# A nanobody against a helical site on a DUF5667 protein

An arginine set among acidic and hydrophobic neighbours distinguishes this mostly helical site on the target, a DUF5667 domain-containing protein from a Dependentiae bacterium. Every structure and outcome here comes from structure prediction, and no binding has been measured.

Target sequence: MVKRMLIACMLVAPFAVCTDWLDDIVASYVKHGAFDRVETLSIIEEYREKDNKKRIELEAAAKLGGESSGFFATMRGGSYKAELALLDNQIAYYKKVASSIIEFTENKKEQESFTSALEKLSRYRKRLEELRSKYRKSSSTFDKMKIGTVLAAKETQLASYKAYVKNILI

Starting nanobody (VHH): QVQLVESGGGLVQAGGSLRLSCVVSGSISSLNLMGWYRQAPGKQRELVAAILSSDTTLYVDSVKGRFTISKDNAKKTVYLQMNSLKPEDTADYFCNLDQINNPNNRVWGQGTQVTVSS

A model of the two together, with the target as the first chain:
Amino acid sequence: MVKRMLIACMLVAPFAVCTDWLDDIVASYVKHGAFDRVETLSIIEEYREKDNKKRIELEAAAKLGGESSGFFATMRGGSYKAELALLDNQIAYYKKVASSIIEFTENKKEQESFTSALEKLSRYRKRLEELRSKYRKSSSTFDKMKIGTVLAAKETQLASYKAYVKNILI
Amino acid sequence: QVQLVESGGGLVQAGGSLRLSCVVSGSISSLNLMGWYRQAPGKQRELVAAILSSDTTLYVDSVKGRFTISKDNAKKTVYLQMNSLKPEDTADYFCNLDQINNPNNRVWGQGTQVTVSS
Repeated sequence: MVKRMLIACMLVAPFAVCTDWLDDIVASYVKHGAFDRVETLSIIEEYREKDNKKRIELEAAAKLGGESSGFFATMRGGSYKAELALLDNQIAYYKKVASSIIEFTENKKEQESFTSALEKLSRYRKRLEELRSKYRKSSSTFDKMKIGTVLAAKETQLASYKAYVKNILI
Repeated sequence: QVQLVESGGGLVQAGGSLRLSCVVSGSISSLNLMGWYRQAPGKQRELVAAILSSDTTLYVDSVKGRFTISKDNAKKTVYLQMNSLKPEDTADYFCNLDQINNPNNRVWGQGTQVTVSS
């Protein structure tokens, strides 16, 4: 039977673009033109709830899985415990992020720093979208190679800056 | 206009319990964050516990296992159950409401004093 896991990845030709919680927070910031703490926390809650649902399903499968393990056996090696531990760590991580955002935004200087980081991320993403559009519209193999090289560099810069922003929160 | 009224503070011996209440008057958005904060003399106000409109709760480490935040949507009331109280819990306790309809429309109560004697 087809298992439909909705992964936060979207094909933007020729690239696969995966989004995470910080990308969704940036999108919320762009949508409102300002930082909204309640909406930001609800986004993090959605990510935590997705993992919590996966955890509940995996626990139920493990409990039922003795003689019926073949029905749920997309998991090789019987490592329910390892996957549960990973999900527990991810759930705890989202709670830390939410707690940090609440505390961080109680300080006006720290809130301004976080808002500036969101603005910078939004500019990185906008430039990547423009470059991806140029890549798709180019008919020249030479131009595609040139644009693709710049794209790769900018994607690396975005990933590095996202990691930096996540480290500030934790 | 939205207003918050805290009650339930007082003097209690160490090891005792108190229950704080925060009654909300006025309209509350469906997406909101409510919290309890405290401020001891000479210190900055600090978060104690928070509850999202989804009922997800968050606690600072110093109160985990001793304090419980909860709410009653029908009564528009948020509670803080404080058990195993310590002298270092002595502070003014404030209720806070933050709502999605932006921007800086956080609402505070006037506070309720909690004093824990040793």

Numbering is sequential along each chain and follows no antibody scheme.

The arginine is target R37, which forms a salt bridge with D98 in the binder's CDR3. From the same loop, I100 rests against target V38 and E39, and R106 pairs with target E106. Binder L33, L47 and L58 gather around target I102, while binder Y37 hydrogen bonds to target E106. In CDR2, L52 meets target L41, and T56 hydrogen bonds to target E45 and R48.

Each trial applies its swaps to the best design so far, initially the starting nanobody, and is judged against it.

## CDR1 and the hydrophobic patch

Trial 1, L31I+L33M, is predicted to be strongly deleterious. Beforehand, binder L31 grazes target V38 and binder L33 lies against target I102. The variant cannot be placed reliably, so its contacts are unknown. Both swaps stay hydrophobic, which suggests that shape matters at one or both positions.

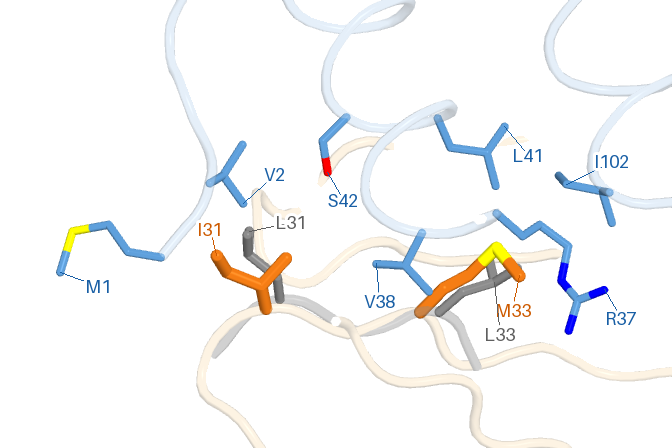
L31I+L33M near target V38, L41, S42 and I102, with old side chains in gray, new ones in orange and target residues in blue. The close-ups each come from a single predicted structure, whose polar contacts are dashed; the text follows the consensus of the predictions, so the two can differ.

In trial 2, L33R+T57P is predicted to be highly deleterious. Arginine puts a charge where leucine meets target I102, and proline constrains the backbone at a position that only skims target K95. Either could be disruptive, and the model offers no dependable pose to separate them.

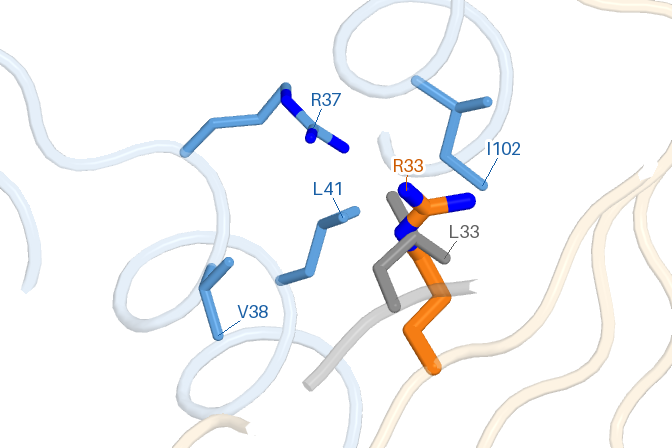
L33R beside target R37, V38, L41 and I102.

Trial 3 tests L31M+Q99F, and the predicted effect is severely deleterious. Both original residues make only glancing contact with target V38, and the variant's position is uncertain. Such light contacts do not explain so large a loss.

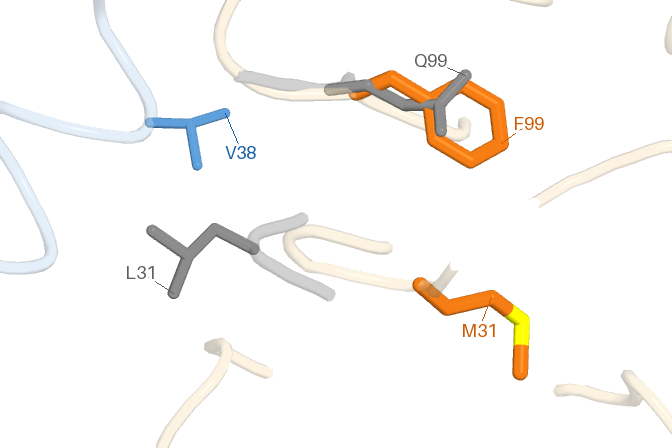
L31M+Q99F near target V38, overlaid on the earlier design's pose.

For N32S+L33F, trial 4, the prediction is strongly deleterious. Binder N32 hardly reaches target V38, whereas L33 sits directly against target I102. An aromatic ring may fit poorly in the leucine's space, but no trustworthy complex emerges, and the serine could also contribute.

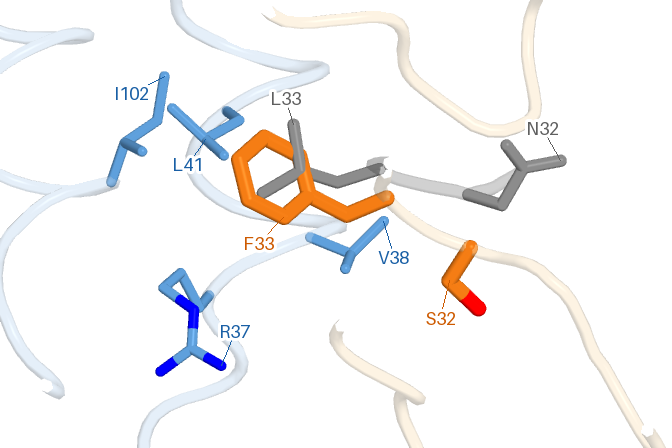
N32S+L33F with target R37, V38, L41 and I102.

## CDR2, CDR3 and the charged borders

Trial 5 introduces S54T+L58Q, which is predicted to be deleterious by a wide margin. Binder S54 lies at the fringe of target E45, while L58 covers target A98 and I102. The new contacts cannot be assigned. A flexible amide may cover that nonpolar surface poorly, although its effect is not isolated from the threonine's.

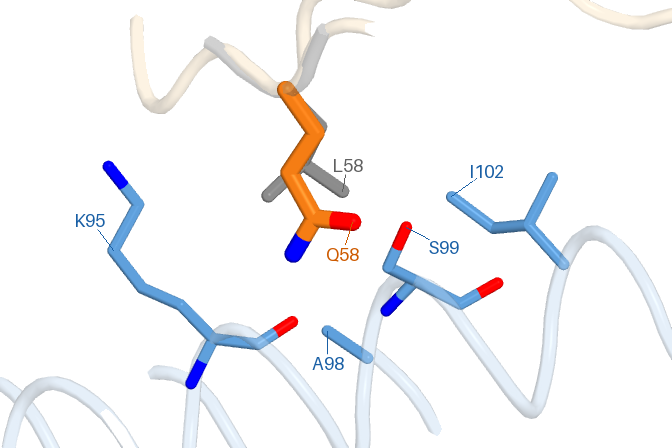
L58Q overlaid on the earlier design's pose, with target K95, A98, S99 and I102.

S54T+R106E, in trial 6, is predicted to be highly deleterious. Binder R106 forms a salt bridge with target E106 but also sits near the like charge of target R37. Glutamate would reverse both relationships, and the variant finds no reliable placement. Because S54T recurs, the loss cannot be assigned to charge reversal alone.

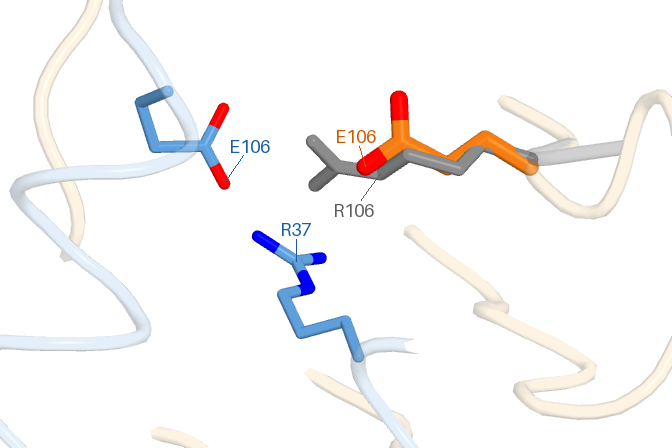
R106E with target R37 and E106, overlaid on the earlier design's pose.

Trial 7, L33V+T56N, has a large deleterious effect in the prediction. Valine has less reach than leucine toward target I102. Asparagine remains polar but may not reproduce the threonine's hydrogen bonds to target E45 and R48. Both explanations are inferences, since the modelled complex is too uncertain to read.

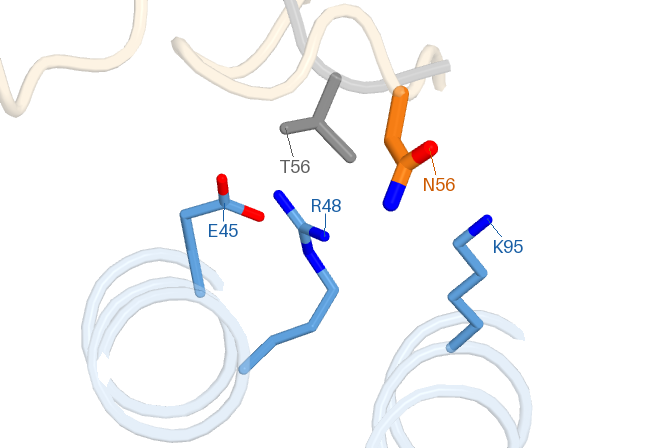
T56N near target E45, R48 and K95.

In trial 8, L52V+R106K is predicted to be severely deleterious. Valine shortens the side chain that meets target L41. Lysine keeps the positive charge that pairs with target E106, but lacks arginine's broad, flat hydrogen-bonding group. Conservative as both swaps are, no dependable pose remains.

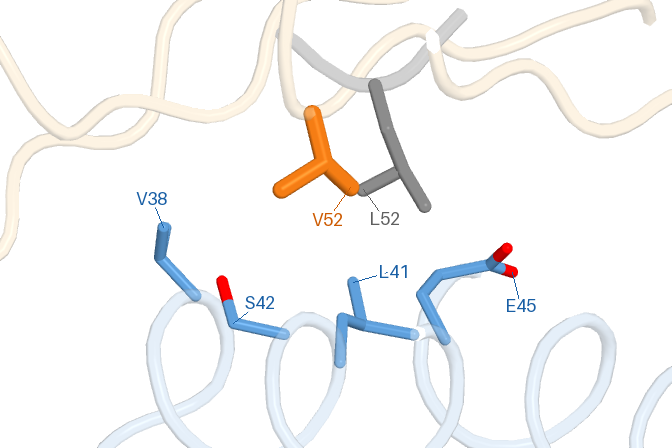
L52V among target V38, L41, S42 and E45.

Trial 9 combines N96L+R106F, with a strongly deleterious predicted outcome. Binder N96 only brushes target R37. Phenylalanine would relieve the repulsion from that arginine but give up the salt bridge to target E106. The variant's pose is unresolved, and its nonpolar side chains may suit this charged border poorly.

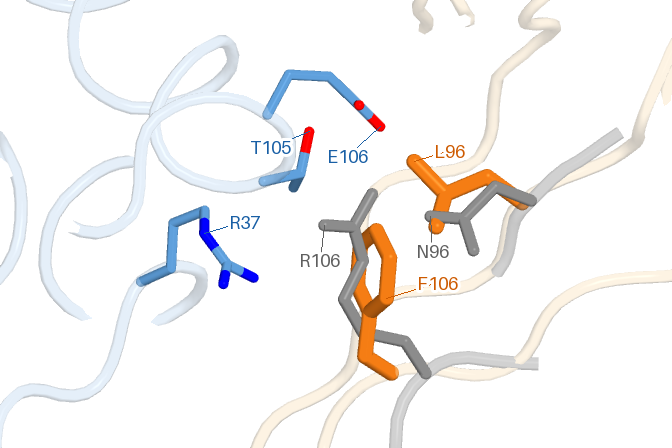
N96L+R106F near target R37, T105 and E106.

The prediction for trial 10, S54G+R106I, is also heavily deleterious. Glycine removes the small side chain near target E45 and may loosen CDR2, while isoleucine cannot form a salt bridge with target E106. With no credible placement, neither swap can be singled out.

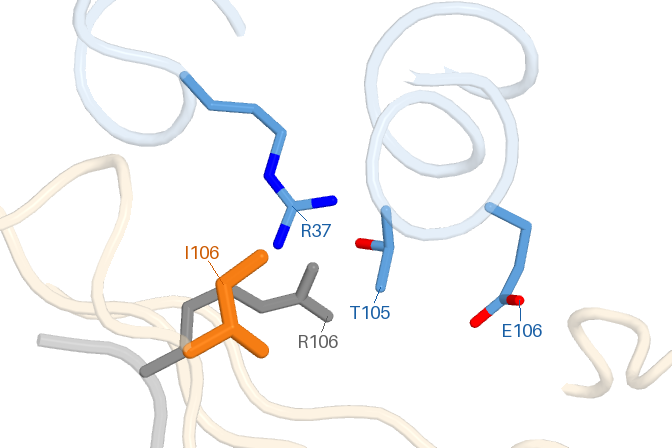
R106I beside target R37, T105 and E106.

## The helical face from target I102 to E45

Trial 11, N32V+L33Y, is predicted to be strongly deleterious. Valine replaces a polar residue at the edge of target V38, and tyrosine brings a bulky ring to the position facing target I102. The resulting contacts are uncertain. Methionine, arginine, phenylalanine, valine and tyrosine at binder position 33 all accompany large losses, suggesting a preference for leucine, though each comes with another swap.

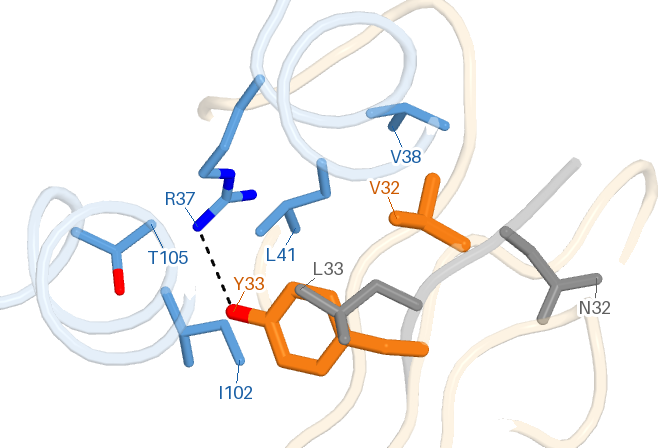
N32V+L33Y with target R37, V38, L41, I102 and T105.

Trial 12, T56F+D98E, is predicted to be beneficial, and both swaps are carried into the best design so far. Binder position 56 gives up its hydrogen bonds to target E45 and R48, and the new ring lies against target E45, R48, K95 and A98. Long charged side chains have nonpolar stems, which plausibly make a bed for phenylalanine.

Binder E98 keeps the salt bridge to target R37 with a longer side chain, though the aspartate's contact with target V38 drops away in this model. Binder L33 also gains contact with target L41. The benefit could come from either swap or both.

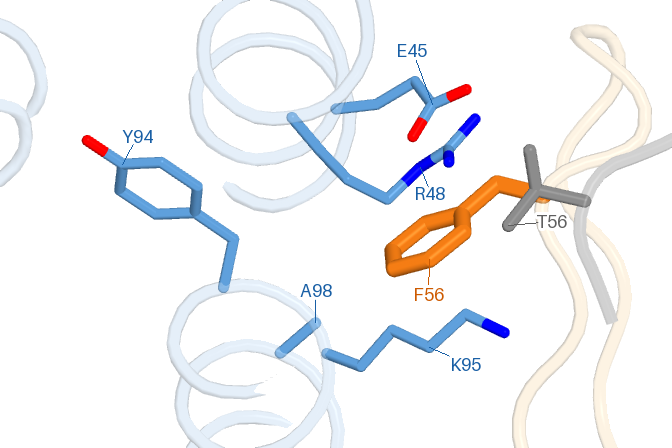
T56F among target E45, R48, Y94, K95 and A98.

## CDR3 around target D36 and R37

In trial 13, I100W+N101D is predicted to be highly deleterious. Where isoleucine contacts target V38 and E39, tryptophan lies against target H32, D36 and E39, and binder L31 picks up V38. The backbone hydrogen bond between binder N101 and target D36 fades to a slight touch with aspartate. That lost bond, repulsion between the acids or the tryptophan's bulk could outweigh the new contacts.

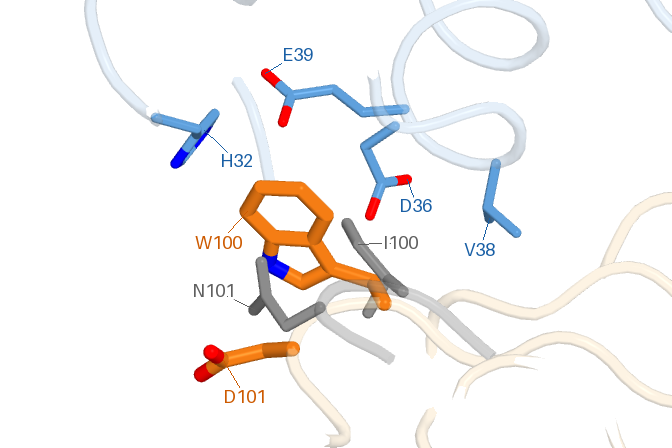
I100W+N101D near target H32, D36, V38 and E39.

E98V+R106H, trial 14, comes out as severely deleterious in the prediction. Valine cannot keep the salt bridge to target R37, and histidine, shorter than arginine and mostly uncharged, is unlikely to keep the one to target E106. Losing this charge pairing may be why the variant has no convincing pose.

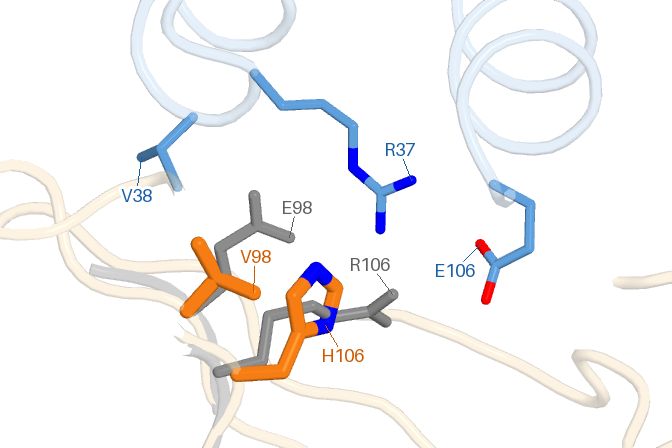
E98V+R106H overlaid on the earlier design's pose, with target R37, V38 and E106.

Trial 15 makes the swaps S54A+I100L and is predicted to be deleterious. Alanine loses the serine's faint contact with target E45, and leucine keeps target E39 but lets go of V38. Binder L31 now meets target V38 and binder L52 meets target E45, but these gains apparently do not compensate. The design from trial 12 remains the best design so far.

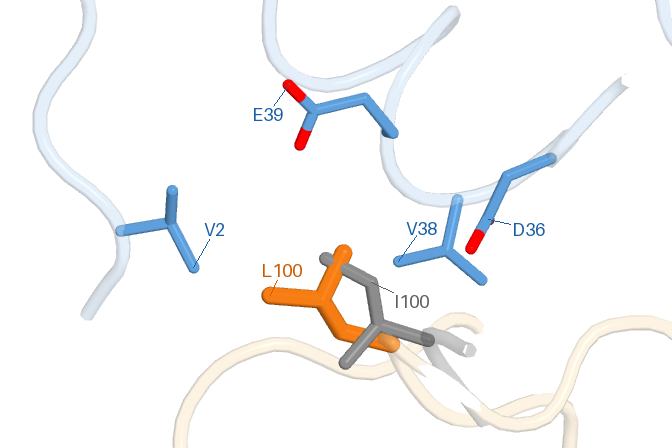
I100L with target D36, V38 and E39.

## The polar rims at target E103 and D36

Trial 16, L58H+I100S, is predicted to be strongly beneficial, and both swaps are kept. Binder L58 contacts target A98, S99 and I102 beforehand. Histidine leaves A98, stays against the others and reaches target E103, hydrogen bonding to both S99 and E103. Its ring seems suited to a spot where nonpolar surface meets polar groups. In CDR3, serine retains contact with target V38 and trades the contact with target E39 for a hydrogen bond to D36.

The interface also shifts elsewhere. Binder L33 gains contact with target I102, binder L52 settles against target E45, and binder S54 hydrogen bonds to that glutamate. In the framework, Y37 loses its hydrogen bond and contact with target E106, and L47 leaves target I102. Neither swap is tested alone, so the gain belongs to the pair.

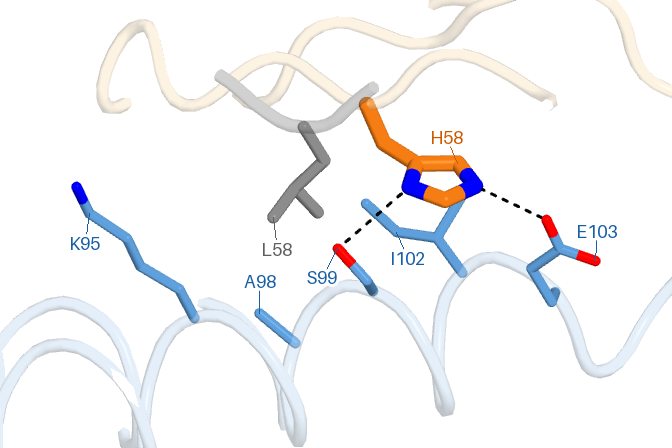
L58H beside target K95, A98, S99, I102 and E103.

## The whole interface

The overall best design carries T56F+L58H+D98E+I100S. Together these swaps are predicted to be strongly beneficial relative to the start, and the interface is modelled with confidence.

Final sequence: QVQLVESGGGLVQAGGSLRLSCVVSGSISSLNLMGWYRQAPGKQRELVAAILSSDFTHYVDSVKGRFTISKDNAKKTVYLQMNSLKPEDTADYFCNLEQSNNPNNRVWGQGTQVTVSS

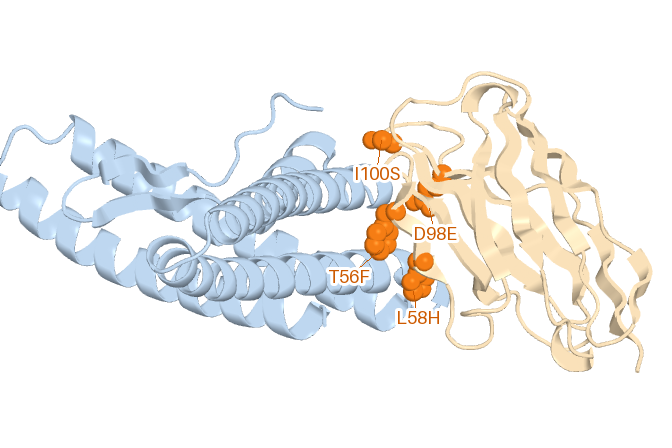
The final complex, with the target in pale blue, the binder in pale orange and the side chains of T56F+L58H+D98E+I100S as orange spheres.

The predictions favor a hydrophobic centre bordered by well-placed polar groups. Leucines at binder positions 33 and 52 cover target L41, with L33 also reaching target I102, and binder L31 rests against target S42. In CDR2, the favored combination has an aromatic ring at 56 across target E45, K95, A98 and I102, a serine at 54 bonding to target E45, and a histidine at 58 bonding to target S99 and E103.

In CDR3, the predictions favor an acid at 98 to pair with target R37 and a small hydroxyl side chain at 100 for target D36. They also favor keeping binder N101, which hydrogen bonds to target H32 and makes a backbone hydrogen bond with D36. Binder R106 is less well explained: every variant replacing it fares much worse, yet in the final model it sits near target R37 without its original salt bridge.

The changes to avoid are replacing binder L31 or L33, stripping the charges from binder positions 98 and 106, and combining bulk at 100 with an acid at 101. Even conservative swaps can accompany large predicted losses here. Since every trial changes a pair of residues, these preferences are best supported as combinations.